# A minibinder against a TetR family regulator

This site posed a problem of mixed chemistry. The target, a TetR family transcriptional regulator from Actinomycetes, offered nonpolar side chains interspersed with charges, beside a loop with exposed backbone groups. A binder had to cover the greasy surface without stranding the polar groups.

Target sequence: MAKDGSEVTGATGATGGRRAPAGAAVLREEKTEAIRAAVFEELAAVGFARMSIEGIAKRAGVGKTAVYRRWRSKLHLVLDVVSAVAAEGLPSPDTGSLRGDIRMLLEVAARALRHPMAAQIIPDLLAEAARSPEIAEALRTALLDSQQGVAAAMVARAVERGELRPGVDARLALDLMTGPLYWRLLVVRDELPKGYLDELALAVASALEA

Starting binder: MKDVKERLDKLNEKAQKSGNEEAKQRVKEIYELLEKSEKKPPRFFPKKIYLRNVMLIRAEEIYFILDAS

Nothing was measured in the lab; the structures and rankings are all computer predictions. Each step mutated the template, the best design up to that point, and was compared with it.

## The middle of helix 3

Step 1 combined N53W and L56Q in the binder's third helix. Asn53 had rested against target Pro91 and Val108, and Leu56 against target Arg111. The variant ranked far lower, and no reliable complex was predicted. Tryptophan may have been too bulky, though the loss of leucine could also have mattered.

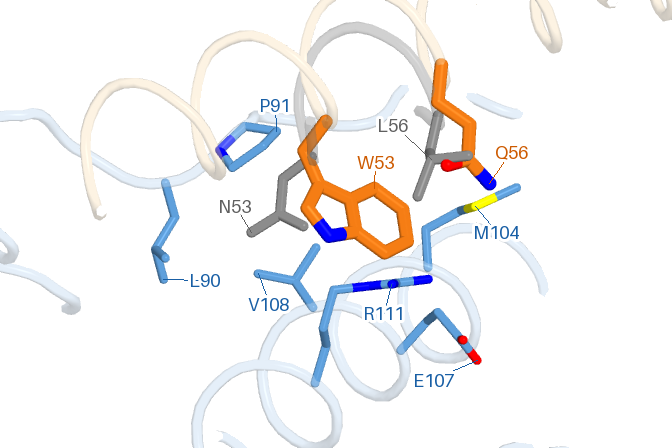
N53W and L56Q near target Pro91, Val108 and Arg111, with old side chains gray, new ones orange and target residues blue. Dashes in these pictures mark polar contacts in a single prediction; the discussion ignores those that don't recur across predictions.

Step 2 changed the same asparagine alone, with N53K. This too ranked far lower and left the binder's placement uncertain. A long, charged side chain probably fitted poorly against the target's nonpolar Pro91 and Val108.

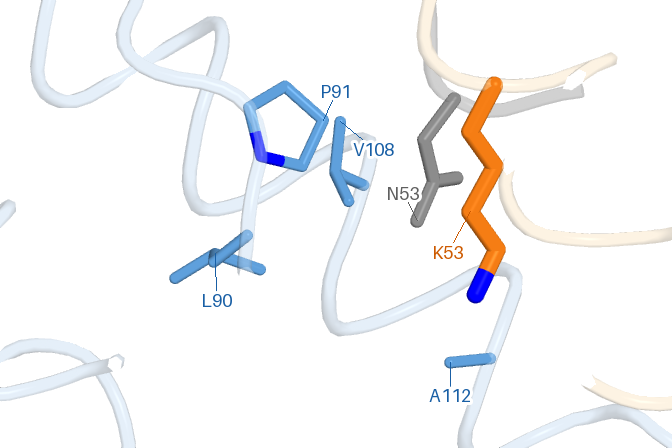
N53K beside target Leu90, Pro91, Val108 and Ala112.

## Along the target's loop

In step 3, Y50K replaced a tyrosine that lay along target Glu88, Gly89, Leu90 and Pro91. The rank was essentially unchanged. Lysine touched only Glu88, through a salt bridge and a hydrogen bond to its backbone, which may have offset the lost ring packing.

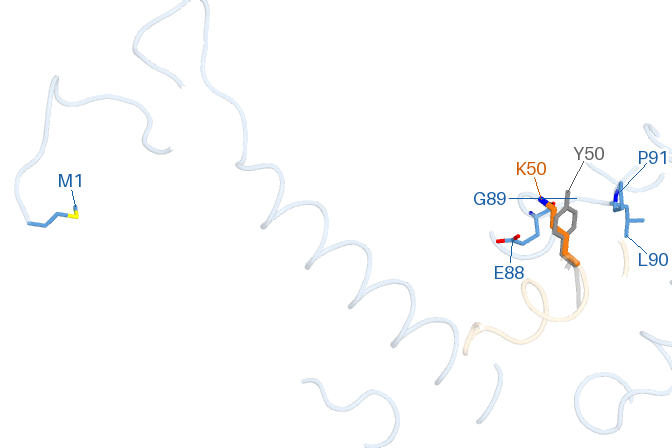
Y50K with target Glu88 through Pro91.

Step 4 shortened that tyrosine with Y50S and again came out about level. Serine merely leaned on target Glu88. Since it needed no salt bridge to hold the rank, the ring had probably contributed little. Neither substitution was kept.

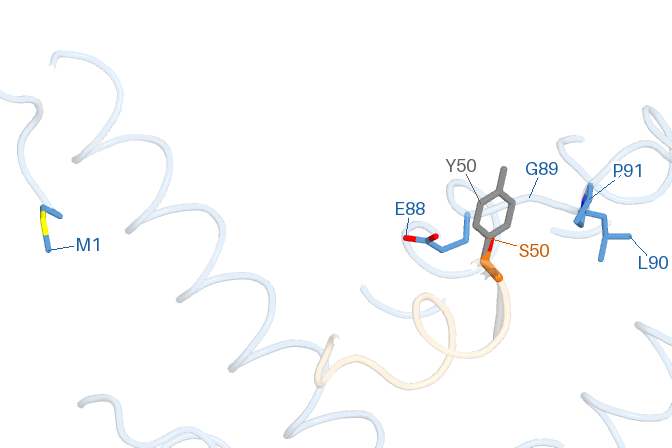
Y50S with target Glu88 through Pro91.

Binder Glu61 lay against target Asp94 and hydrogen-bonded to its backbone. Step 5, E61H, ranked lower and gave no dependable pose. Histidine may have lacked the reach or geometry to keep that bond.

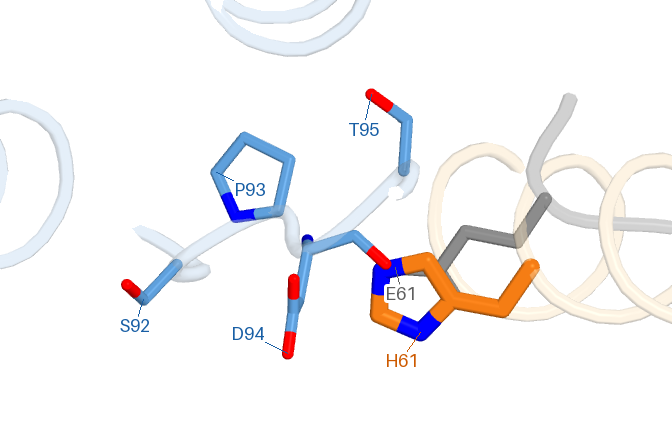
E61H beside target Ser92, Pro93, Asp94 and Thr95.

Step 6 introduced I57Y where isoleucine nestled among target Pro91, Pro93 and Val108. The design fell far below the template, with no trustworthy docking. This nonpolar patch likely had too little room for a tyrosine ring.

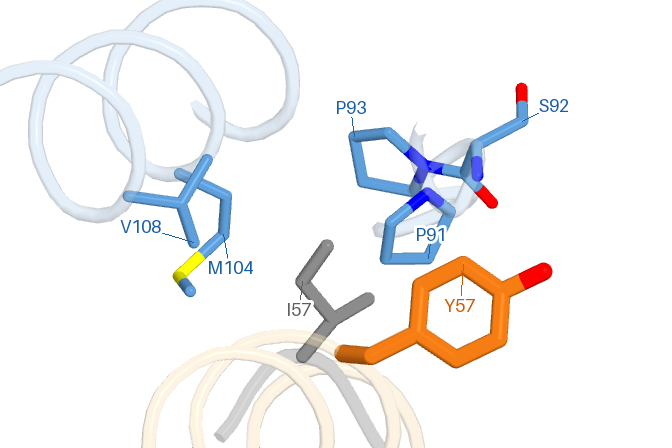
I57Y, overlaid on the template's pose, among target Pro91, Pro93, Met104 and Val108.

In step 7, F64H altered a phenylalanine near the end of helix 3 that touched target Thr95 and Gly96. It ranked higher and became the template. Histidine kept only the Thr95 contact, while binder Ile49 newly met target Ala112. A more polar ring may have suited this edge, but the contacts did not clearly explain the gain.

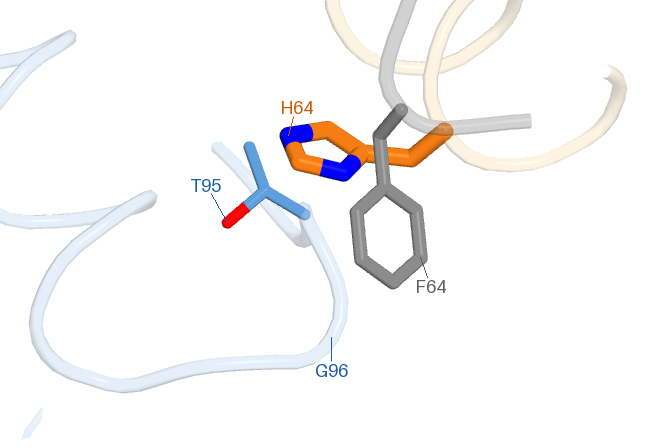
F64H next to target Thr95 and Gly96.

## The binder's loop and the target's helices

Step 8 made R43S, P46K, I49E and E60Y together. Arg43, in the binder's loop, had touched target Ala37, paired with Glu41 and hydrogen-bonded to the backbone of Arg59. Pro46 had sat on target Phe40 and Val85, Ile49 on Ala112 and His115, and Glu60 on Met104. The combination ranked far lower and could not be placed with confidence. Losing a salt bridge and putting charges on largely nonpolar surface were plausible causes, but no single mutation could be blamed.

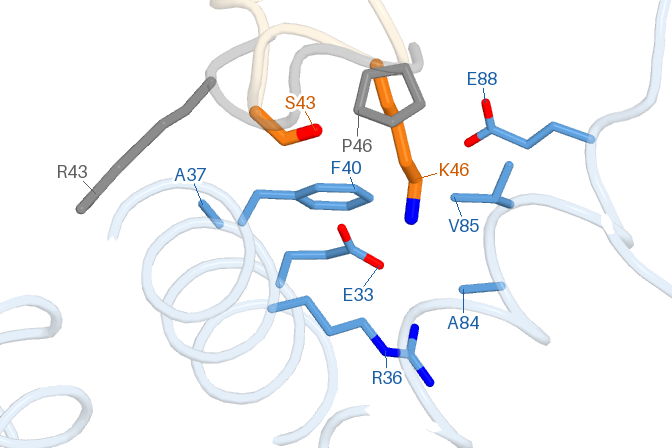
R43S and P46K near target Ala37, Phe40, Val85 and Glu88.

Step 9 tried I49F alone, at the position touching target Ala112 and His115. The resulting design ranked higher and took over as template. Phenylalanine spread across target Val108, Arg111 and Ala112, probably covering more nonpolar surface, including the arginine's aliphatic stem. That apparently outweighed losing the contacts of binder Asp3 and Leu56 with target Arg111.

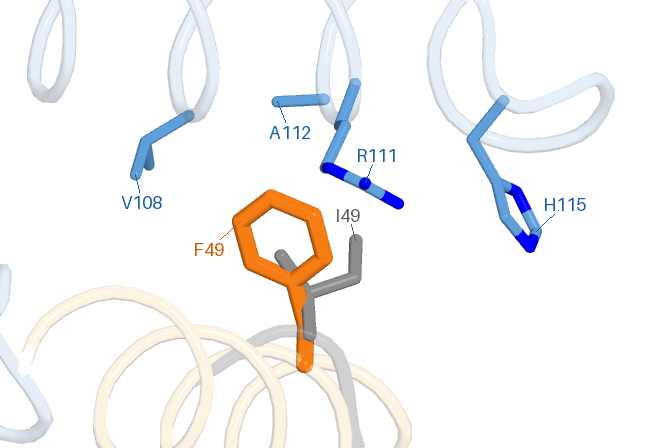
I49F against target Val108, Arg111, Ala112 and His115.

## Helix 3 and the loop before it

Step 10 paired K47P with N53H. Lys47 had lain against target Glu88, and Asn53 against Pro91 and Val108. The pair ranked far lower, with no credible binding mode. Proline could have distorted the helix, and histidine could have crowded position 53, as suspected for the other large residues there.

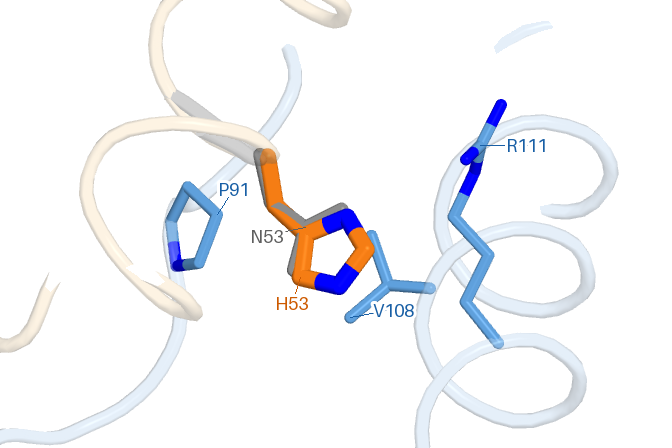
N53H, overlaid on the template's pose, near target Pro91, Val108 and Arg111.

In step 11, V54P replaced a valine touching target Pro91, and E61D shortened the glutamate that bonded to the backbone of target Asp94 and touched Thr95. The rank dropped steeply and the pose was unresolved. A mid-helix proline breaks backbone hydrogen bonding, and aspartate may not have reached the loop; either could have been responsible.

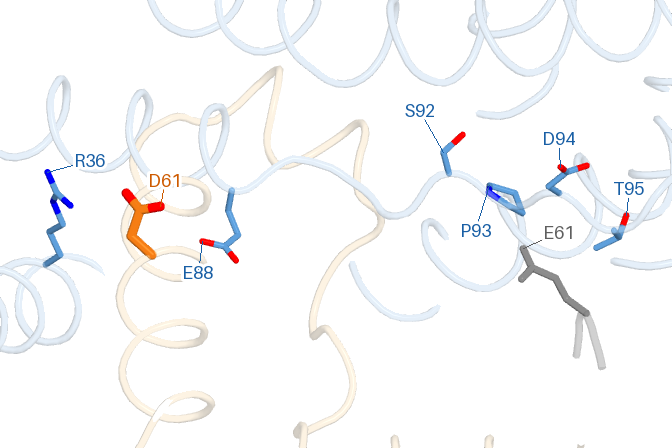
E61D, overlaid on the template's pose, near target Ser92 through Thr95.

Step 12 brought K40G, F44V, K47M and R58N. Binder Lys40 had only grazed target Glu30, whereas Phe44 had packed against target Glu33, Arg36, Val81 and Ala84, with a backbone hydrogen bond to Glu33. Lys47 had contacted target Glu88, and Arg58 had bonded to the backbone of Ser92. The variant ranked far lower and had no convincing pose. Removing the well-packed ring was a likely cause, though it was not tested alone.

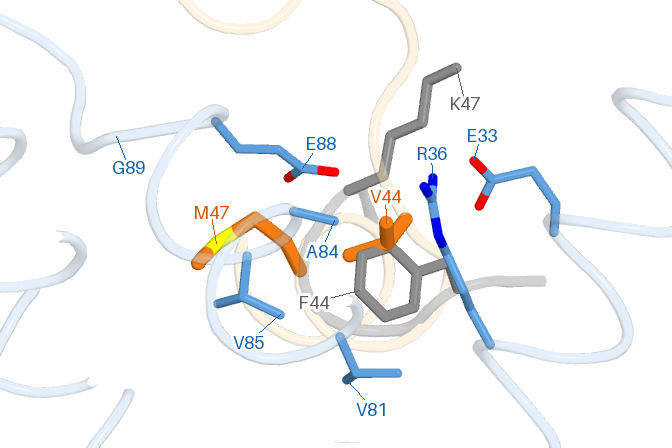
F44V and K47M near target Glu33, Arg36, Val81, Ala84 and Glu88.

Step 13 joined R43N to Y50S. Arg43 then lay across target Glu33, Ala34 and Ala37, with hydrogen bonds to Glu33 and the Arg59 backbone, while Tyr50 still covered target Glu88 through Pro91. This design also ranked far lower. Asn43 retained only Glu33, and Ser50 touched Glu88 and bonded to the Gly89 backbone. Because Y50S had been neutral on an earlier template, losing arginine's reach was the likelier cause.

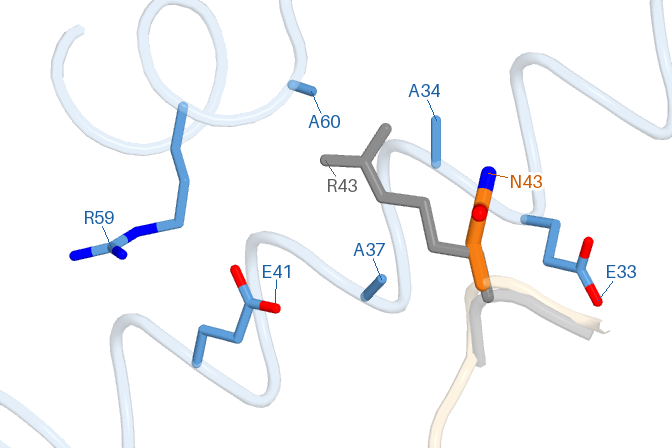
R43N with target Glu33, Ala34, Ala37, Glu41 and Arg59.

## Around target Pro91 and Met104

Step 14 applied N53S and V54T to two residues touching target Pro91, with Asn53 also on Val108. The variant ranked higher, and both mutations were carried forward. Ser53 stayed on Val108, and Thr54 only brushed Pro91. A smaller residue at 53 may have let the helix sit more comfortably, consistent with the earlier large substitutions, but threonine's share was unknown.

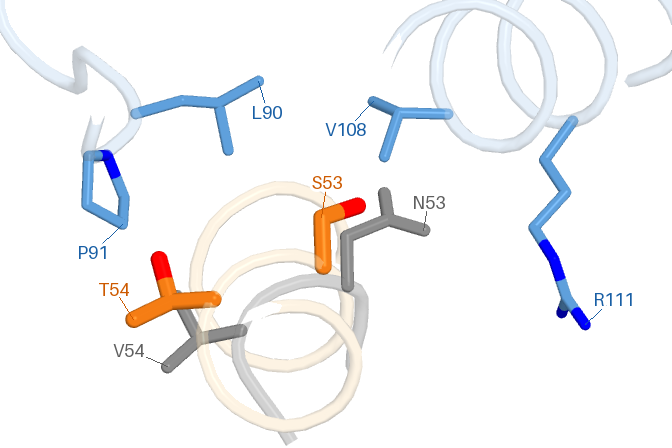
N53S and V54T beside target Leu90, Pro91, Val108 and Arg111.

In step 15, E60A trimmed the glutamate resting on target Met104. The ranking hardly moved, so the template stayed. Alanine still reached Met104, and binder Ser53 picked up target Pro91. The carboxylate seemed dispensable.

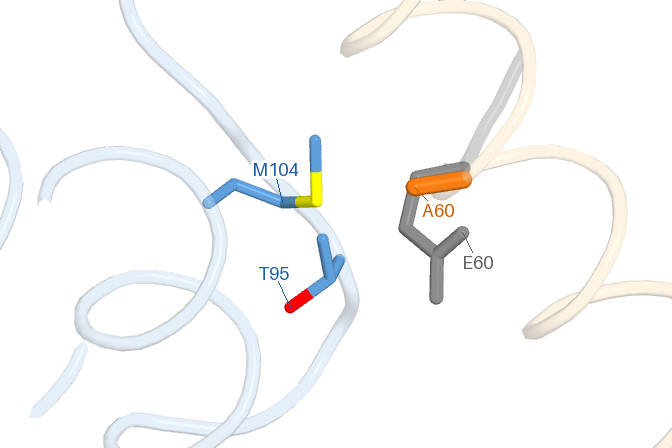
E60A near target Thr95 and Met104.

Step 16 combined F45M, Y50R, I57V and R58K. Phe45 had contacted target Phe40, His115 and Met117, and Tyr50 had followed target Glu88 through Leu90. Ile57 had met target Pro91, Pro93, Met104 and Val108, while Arg58 only skimmed Pro91. The set ranked higher and was adopted. Met45 kept the same partners, and Arg50 bonded to the Glu88 backbone while lying along Gly89 through Pro91. Val57 gave up Val108, Lys58 had no lasting contact, and binder Ser53 gained Pro91. A closer fit to the target's loop may have helped, but no mutation could be credited individually.

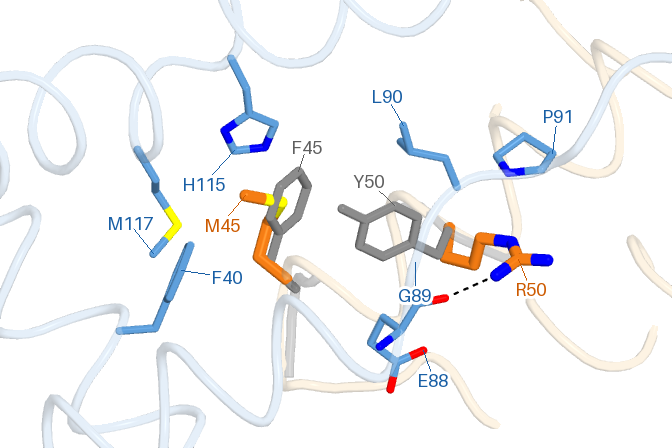
Y50R and F45M with target Phe40, Glu88 through Pro91, His115 and Met117.

## The resulting interface

The design from step 16 was the best overall. It ranked far higher than the start, with a confidently predicted interface in which binder Asp3 and Leu56 again met target Arg111. It carried F45M, I49F, Y50R, N53S, V54T, I57V, R58K and F64H.

Final binder: MKDVKERLDKLNEKAQKSGNEEAKQRVKEIYELLEKSEKKPPRFMPKKFRLRSTMLVKAEEIYHILDAS

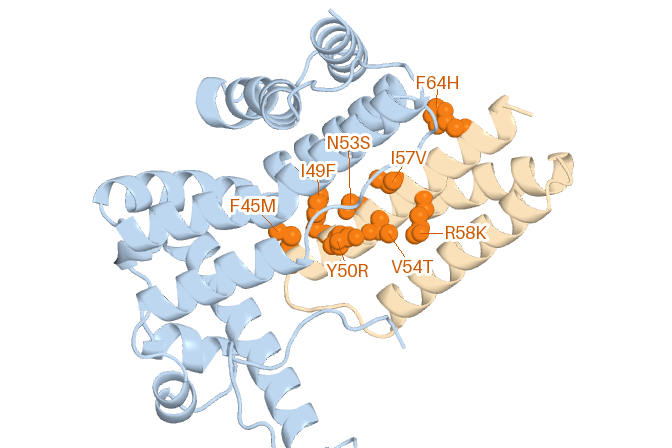
The final complex, with the target pale blue, the binder pale orange and side chains that differ from the start as orange spheres.

## What the target wants

The predictions favored nonpolar packing sized to each patch: an aromatic ring at binder position 49 over target Val108, Arg111 and Ala112, a compact aliphatic residue at 57 by the target's prolines, and a small residue at 53. Binder Phe44, Met45 and Pro46 covered the surface around target Phe40, although their separate contributions were untested.

At the edges, the favored designs kept binder Arg43 reaching target Glu41 and the Arg59 backbone, kept binder Glu61 at the target's Asp94 backbone, and had histidine at 64. Positions 50 and 60 were more forgiving. The predictions argued against bulk at 53 or 57 and, less directly, against shortening Arg43 or Phe44 or introducing prolines into helix 3.